The target was a type II toxin-antitoxin system VapC family toxin from Methylococcaceae.

Target sequence: MKFVVVDASVAVKWLLPQQPEEADVDKALQLLQAVSRQDVRLLQPPHFLAELMGVVVRLAPDHAARLFTAVQHLEISVVDSAAVYQTAMRLSRELKHHLFDTLYHAAALETSDVVLITADAAYYRKAVDIGKIVLLQDYLAT

Starting minibinder sequence: KSKEYEMELLKHFLKIFSSTSSPNFWIALYYIASFFLDSIDEGSPHYKQIKELREELEKKIEKKQ

In silico complex, binder last:
């Protein structure tokens, strides 16, 4: 059993895949297939649903309730330990980046053998040397 | 929207459907497929296939309840 963390930049591609200007939707759907096979499990900070649904309410308001139900059934494990928050706050200061993004990376950093998969290239460039972070475009489905 | 892109999305949805036996993922896929149906034209060559996928998901969900 393998855990990964995803941020809203990845998960939005699961809920709104028909937006063809979204890059790497095929990679996002390959990851969702791995989740559906239970080869990979989702590990998320507690604000994940709120951030993801904030995007969905803006882009697809008439479908938000149904898409919220879909997300609730993705079998997400939540991590909210003090260590995750402390690491996220340290990363936010060191990288000069807002806390909601660093919480995803901190969840991966505080959990053995877990990486953050992100489509956010700006955060990735700031954080690549810290490790435990992979760009969605570089995700290998096998 | 490109017709080829719709075909690629359909292939991914079919793979995800065939990959899972979890009732929770059937429910998630049911609602995602429902949104996709509402977002594409009924004249699309893939509309019927996605509709049939949703109907199969609905039957699997009902049998588990």
């Amino acid at each position: 059993m393998k855990f990964v963390v995803v941020d809203a930049s990845v998960a939005v591609k699961w809920l709104l895949p028909q937006q063809p200007e979204e890059a790497d939707v095929d990679k996002a759907l390959q990851l969702l297939q791995a989740v559906s096979r239970q080869d990979v499990r989702l590990l998320q900070p507690p604000h994940f649903l709120a951030e993801l649904m904030g995007v969905v309410v803006r882009l697809a308001p008439d479908h938000a309730a149904r898409l919220f139900t879909a997300v609730q059934h993705l079998e997400i494990s939540v991590v909210d330990s003090a260590a995750v928050y402390q690491t996220a706050m340290r990363l936010s200061r060191e990288l000069k980046h807002h806390l909601f993004d660093t919480l995803y990376h901190a969840a991966a950093l505080e959990t053995s053998d877990v990486v953050l998969i992100t489509a956010d290239a700006a955060y990735y460039r700031k954080a690549v040397d810290i490790g435990k972070i992979v760009l969605l475009q570089d995700y290998l489905a096998t | 929207k490109s017709k080829e892109y719709e075909m690629e999305l359909l292939k991914h949805f079919l793979k995800i459907f065939s990959s899972t036996s979890s009732p929770n993922f059937w429910i998630a896929l049911y609602y995602i497929a429902s949104f996709f149906l509402d977002s594409i034209d009924e004249g699309s060559p893939h509309y019927k296939q996605i509709k049939e996928l949703r109907e199969e998901l609905e039957k699997k969900i009902e049998k588990k309840q």

All structures and effects on binding described here were computed predictions, not measurements.

## Design 1: I16A

Binder I16, on helix 1, lay against target L29, L32 and Q33. With I16A, predicted affinity fell sharply, and the starting sequence remained the working design. The mutant could not be placed reliably on the target. Alanine was probably too short to cover the two leucines as the branched isoleucine had.

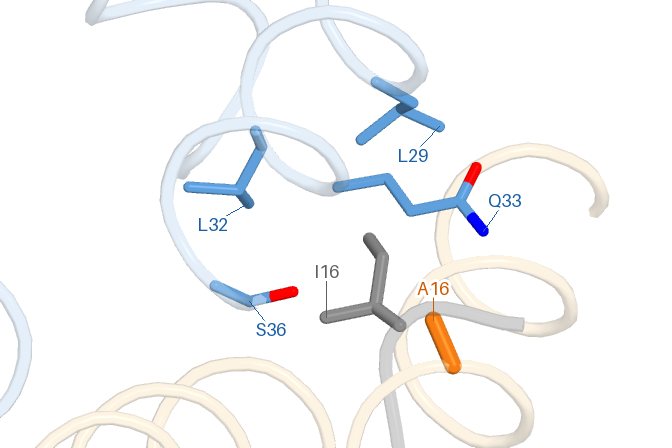
I16A, overlaid on the earlier pose beside target L29, L32, Q33 and S36, with the old side chain gray, the new one orange and target residues blue. Here and below, any dashes link polar atoms that lie close in one sampled model; the discussion ignores those that don't recur across predictions.

## Design 2: S19D+Y31H

Binder S19, on helix 1, touched target R37, while Y31, on helix 2, rested on target R66 and T69. S19D+Y31H underperformed in silico and was dropped. No dependable binding geometry emerged, so nothing showed whether aspartate could pair with R37, and the loss could not be assigned to either mutation.

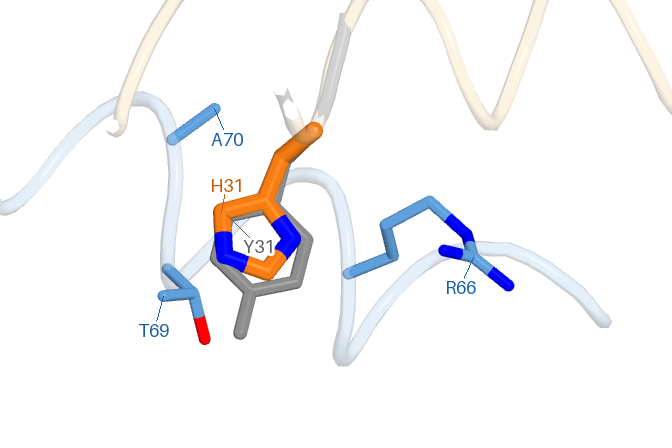
Y31H with target R66, T69 and A70.

## Design 3: S19T+Y31W

S19T+Y31W added a methyl group beside target R37 and enlarged the ring that lay on target R66 and T69. The pair was expected to hurt binding badly. The modelled complex was too uncertain to interpret. Added bulk may have been hard to accommodate at either site, but neither mutation was tested alone.

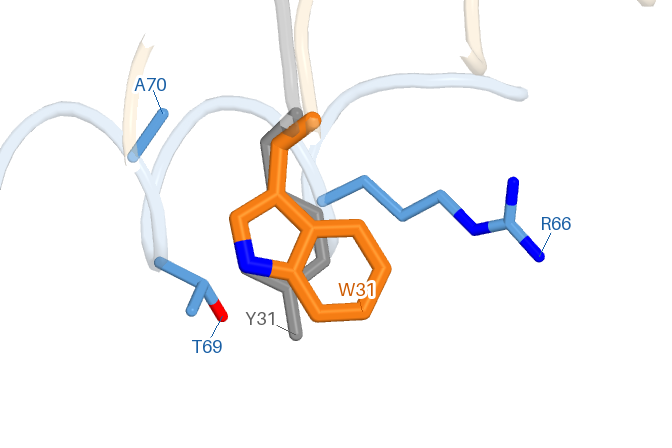
Y31W with target R66, T69 and A70.

## Design 4: I32A

I32A shortened a residue on binder helix 2 that touched target L15. Predicted affinity dropped far below that of the working design, with no credible bound arrangement. Trimming the side chain to a methyl group plausibly left a gap against a hydrophobic part of the target.

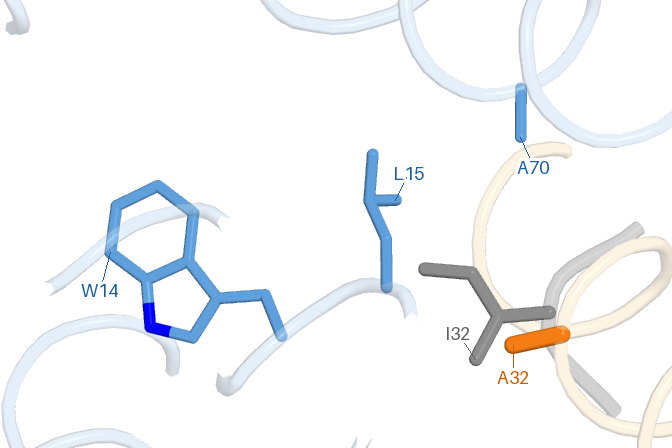
I32A with target W14, L15 and A70.

## Design 5: I32M

I32M exchanged the same isoleucine, in contact with target L15, for a longer, unbranched side chain. This design outperformed the start by a wide margin in silico and became the working design. Binder M32 kept target L15 and also reached L32, A70 and L74, although binder F35 lost contact with target Q18. Together with the alanine result, this suggested a hydrophobic recess that isoleucine only partly filled and that flexible methionine could enter more fully.

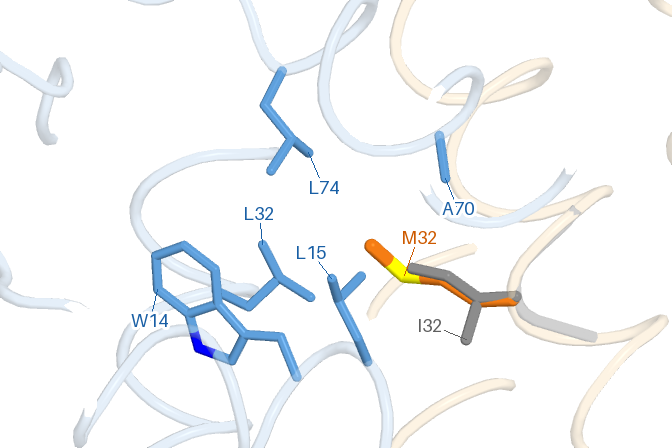
I32M with target W14, L15, L32, A70 and L74.

## Design 6: S19G+F36Q

In the working design, binder S19 hydrogen-bonded to target Q33 and touched R37, and binder F36 leaned on target Q18. S19G+F36Q lowered predicted affinity steeply and left the binder's placement unresolved. Glutamine gave up a broad aromatic surface, and glycine can loosen a helix; this design could not distinguish those possible costs.

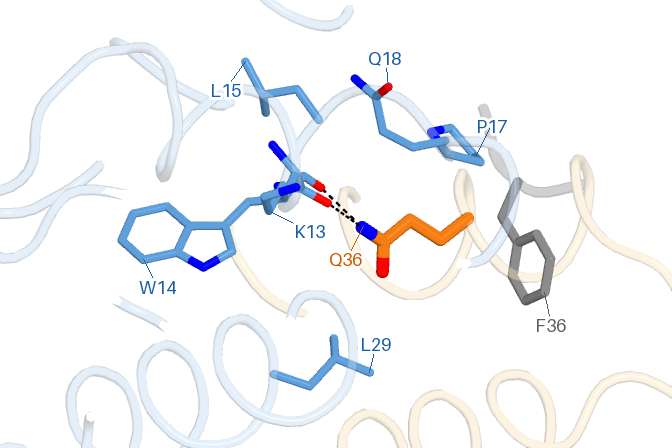
F36Q with target K13, W14, L15, P17, Q18 and L29.

## Design 7: L9V+F25Q

L9V+F25Q altered binder L9, which touched target P17, and binder F25, which sat against target V35, S36 and L74. It underperformed severely in silico, yielding no trustworthy complex. A polar amide in a largely nonpolar site was one possible cause, and valine's shorter reach and weaker preference for helices was another.

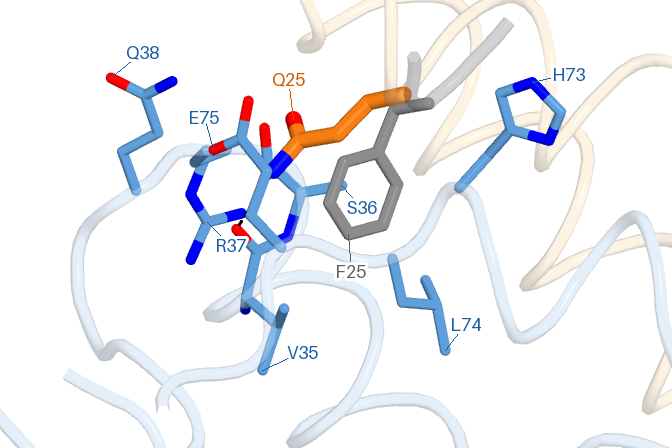
F25Q with target V35, S36, R37, H73, L74 and E75.

## Design 8: Y5M+A28F

Binder Y5 hydrogen-bonded to the backbone of target P17, and the small binder A28 fitted against target A70 and H73. Predicted affinity fell with Y5M+A28F. M5 touched target Q18 but lacked the backbone bond, while F28 reached target L32, A70 and L74. Some contacts appeared elsewhere, yet hydrogen bonds were lost from binder S19 to target Q33 and from binder S22 and N24 to target E75. The large ring may have shifted the binder, though losing the tyrosine hydroxyl could also have been responsible.

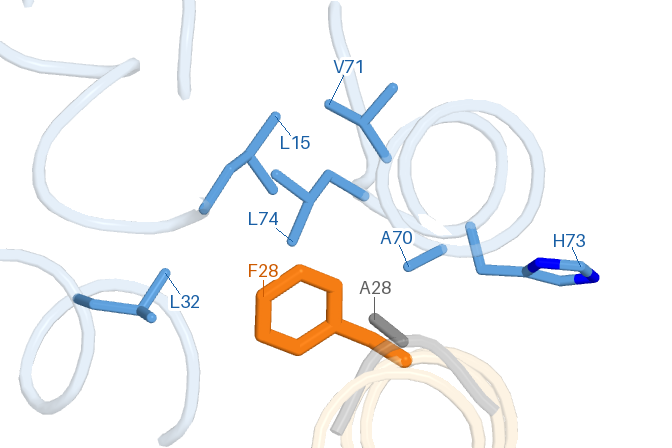
A28F with target L15, L32, A70, V71, H73 and L74.

## Design 9: A28L+D38E

A28L+D38E enlarged the alanine facing target A70 and H73 and lengthened binder D38, which had a hydrogen bond to target H63 and a salt bridge with R66. The combination was expected to hurt and was set aside. E38 retained both polar interactions, and L28 contacted target L32, A70 and L74. However, binder M32 lost target A70, and binder S22 and N24 lost contacts with target E75. As with phenylalanine, crowding at position 28 was a reasonable but unproven explanation.

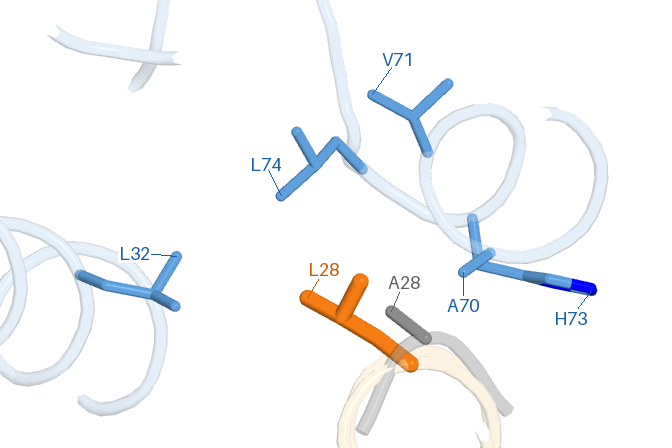
A28L with target L32, A70, V71, H73 and L74.

## Design 10: S34A

S34A removed the hydroxyl from a serine on binder helix 2 that only grazed target R66. The mutant underperformed the working design in silico. Alanine was just as marginal to the interface. Elsewhere, binder S19 switched its hydrogen bond from target Q33 to S36, and binder I16 and F35 regained target L29 and Q18, respectively. These contacts did not explain the decline.

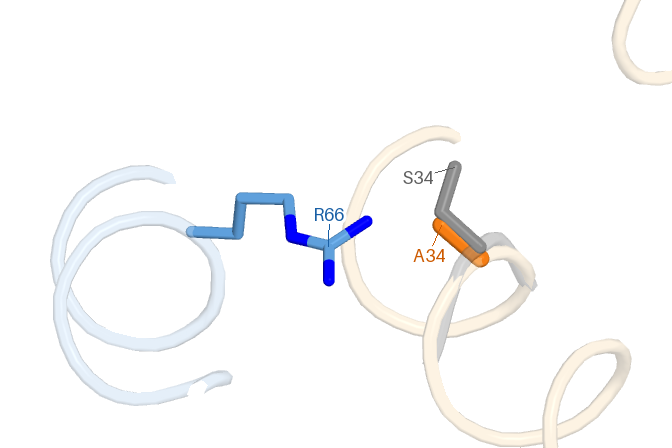
S34A with target R66.

## Design 11: Y5L+F25M

Y5L+F25M replaced the tyrosine bonded to the target P17 backbone and the phenylalanine lying on target V35, S36 and L74. A large fall in predicted affinity followed. L5 merely brushed target P17 and Q18, whereas M25 stayed engaged with target L32, S36 and L74. Binder H12 lost target D26, and hydrogen bonds to target Q33 and E75 disappeared. The missing tyrosine bond, shared with design 8, was a plausible contributor.

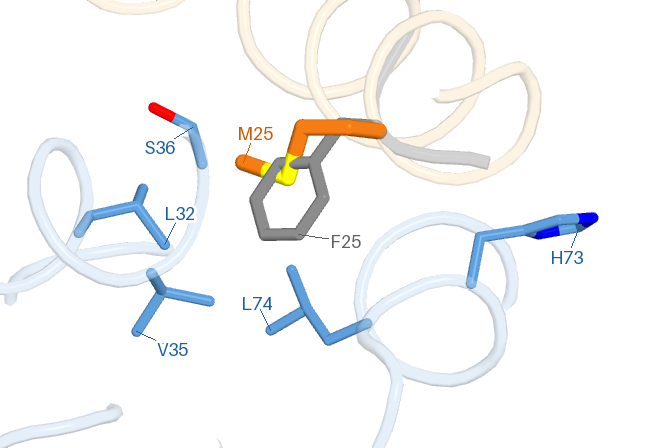
F25M with target L32, V35, S36, H73 and L74.

## Design 12: K15F+I16V

On helix 1, binder K15 scarcely reached target Q33, while its neighbour I16 contacted target L32 and Q33. K15F+I16V was expected to hurt greatly, and no reliable complex was obtained. The result fitted the idea that position 16 tolerated shortening poorly, but replacing a charged lysine with a hydrophobic ring could have carried its own penalty.

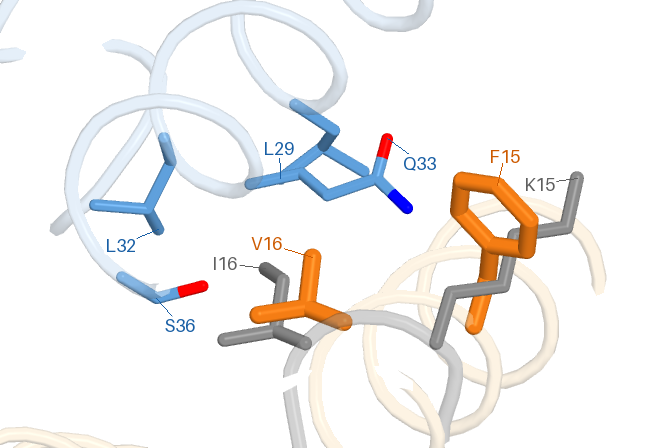
K15F+I16V with target L29, L32, Q33 and S36.

## Design 13: E8R+L9I

E8R+L9I reversed the charge of binder E8, which had no stable target contact, and moved the branch point of L9, which touched target P17. Predicted affinity rose, and both mutations joined I32M in the working design. R8 formed a salt bridge with target D26, and I9 settled against target L29. Binder H12 also gained a hydrogen bond to D26, while binder M32 traded target A70 for W14. Placing a positive charge near the aspartate probably helped, although its share could not be separated from that of the new isoleucine.

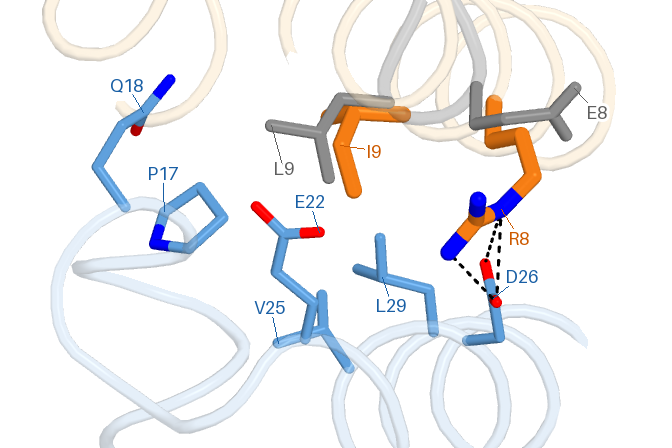
E8R+L9I with target P17, Q18, E22, V25, D26 and L29.

## Design 14: F25M+F35Y

Binder F25 now contacted target L32, V35, S36 and L74, and binder F35 lay among target L15, L16, A60, H63 and L67. F25M+F35Y outperformed the working design in silico and replaced it. M25 kept only target S36 and L74, and Y35 had the same partners as the phenylalanine. Further away, binder K1 gained a hydrogen bond to the target E22 backbone and binder F13 met target L29, while binder N24 lost its bond to target E75. The local contacts offered no clear reason for the gain. Still, methionine was acceptable at position 25 here, which cast more suspicion on Y5L in design 11.

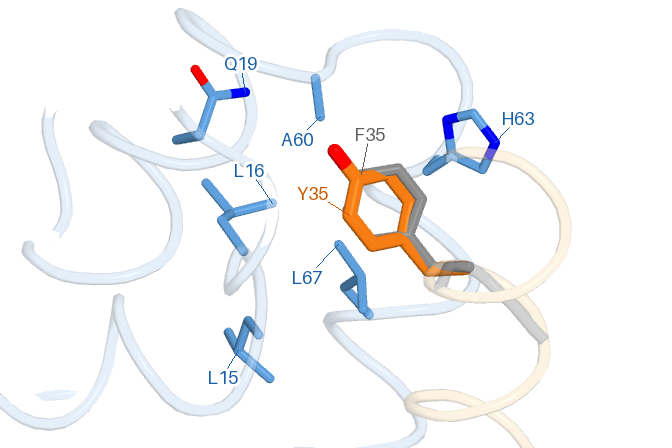
F35Y with target L15, L16, Q19, A60, H63 and L67.

## Design 15: S19G

S19G removed a binder side chain that by then hydrogen-bonded to target S36 and touched R37. Predicted affinity was essentially unchanged, and the working design kept serine. Glycine made only glancing contact with those residues, so the serine's bond appeared dispensable. This pointed to F36Q as the likelier problem in design 6, although the surrounding sequence had since changed.

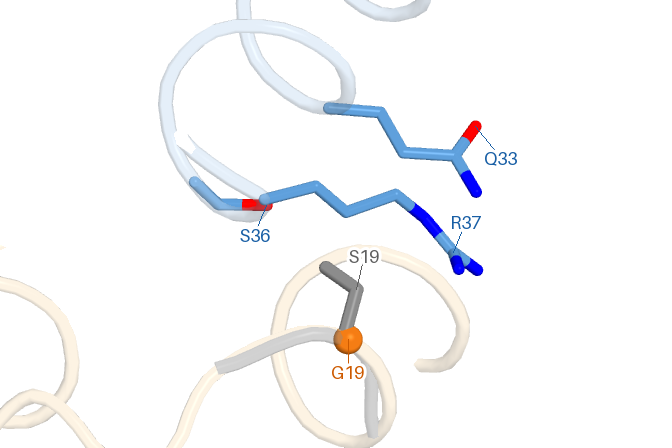
S19G with target Q33, S36 and R37.

## Design 16: Y31E

Y31E put an acidic side chain in place of the binder ring lying across target R66, T69 and A70. It performed about as well as the working design in silico and was not adopted. E31 kept the same neighbours and added a salt bridge with R66. The charge pairing may have offset the loss of aromatic surface without offering anything more.

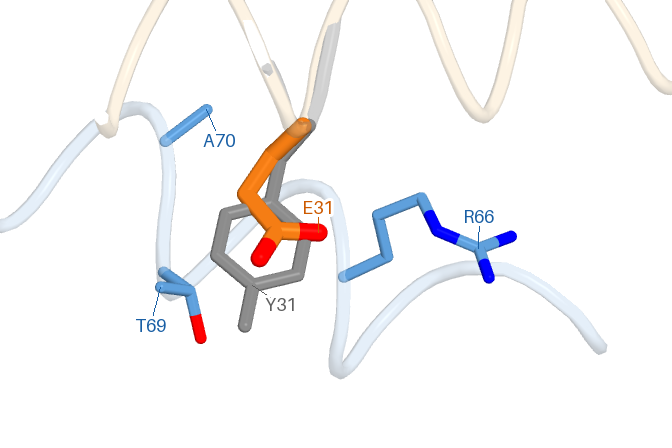
Y31E with target R66, T69 and A70.

## Design 17: I16A+Y31E

I16A+Y31E shortened the isoleucine against target L32 and Q33 and again replaced the tyrosine on target R66, T69 and A70. Predicted affinity fell, so neither mutation was kept. E31 again paired with R66, but A16 touched only Q33. Binder F13 also lost target L29, and binder S19 lost its bond to target S36. Because Y31E alone had been neutral, I16A was the likely cause, presumably through the lost hydrophobic contact with L32.

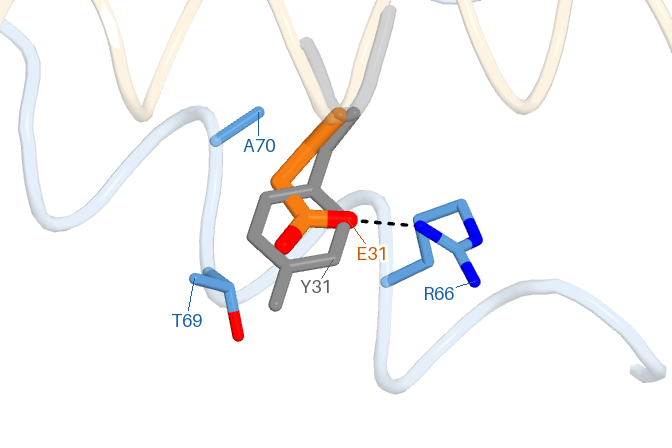
Y31E in the double mutant, with target R66, T69 and A70.

## The resulting binder and the target's preferences

Design 14 was the best overall. It carried E8R+L9I+F25M+I32M+F35Y, far outperformed the start in silico and had a confidently modelled interface.

Final sequence: KSKEYEMRILKHFLKIFSSTSSPNMWIALYYMASYFLDSIDEGSPHYKQIKELREELEKKIEKKQ

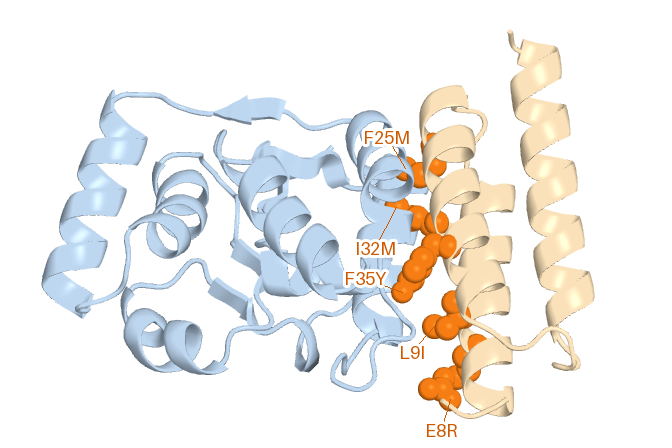
The whole final complex, with the target pale blue, the binder pale orange and side chains that differ from the start as orange spheres.

The predictions favored a binder whose two helices covered the hydrophobic surface around target L15, L29, L32, A70 and L74. The clearest preferences were for a long, flexible methionine at binder position 32 and a full-sized isoleucine at 16. Alanine at either was expected to hurt. The best design also placed an aromatic ring at 35, between target L15, L16, H63 and L67, and a hydrophobic residue at 25, where both phenylalanine and methionine were accommodated.

Around that core, the predictions favored keeping binder Y5 bonded to the target P17 backbone, binder F36 against target Q18, and the binder pair R8 and I9 by target D26 and L29, although this evidence came from paired mutations. An acidic residue at binder position 38 complemented target H63 and R66. Binder positions 19 and 31 allowed some freedom, accepting glycine and glutamate, respectively, but S19D+Y31H and S19T+Y31W both lowered predicted affinity.

The predictions argued against shrinking the hydrophobic anchors and, for unclear reasons, against S34A. More tentatively, they disfavored glutamine at binder position 25 or 36 and bulky residues at 28, where designs that reached new target residues still underperformed in silico.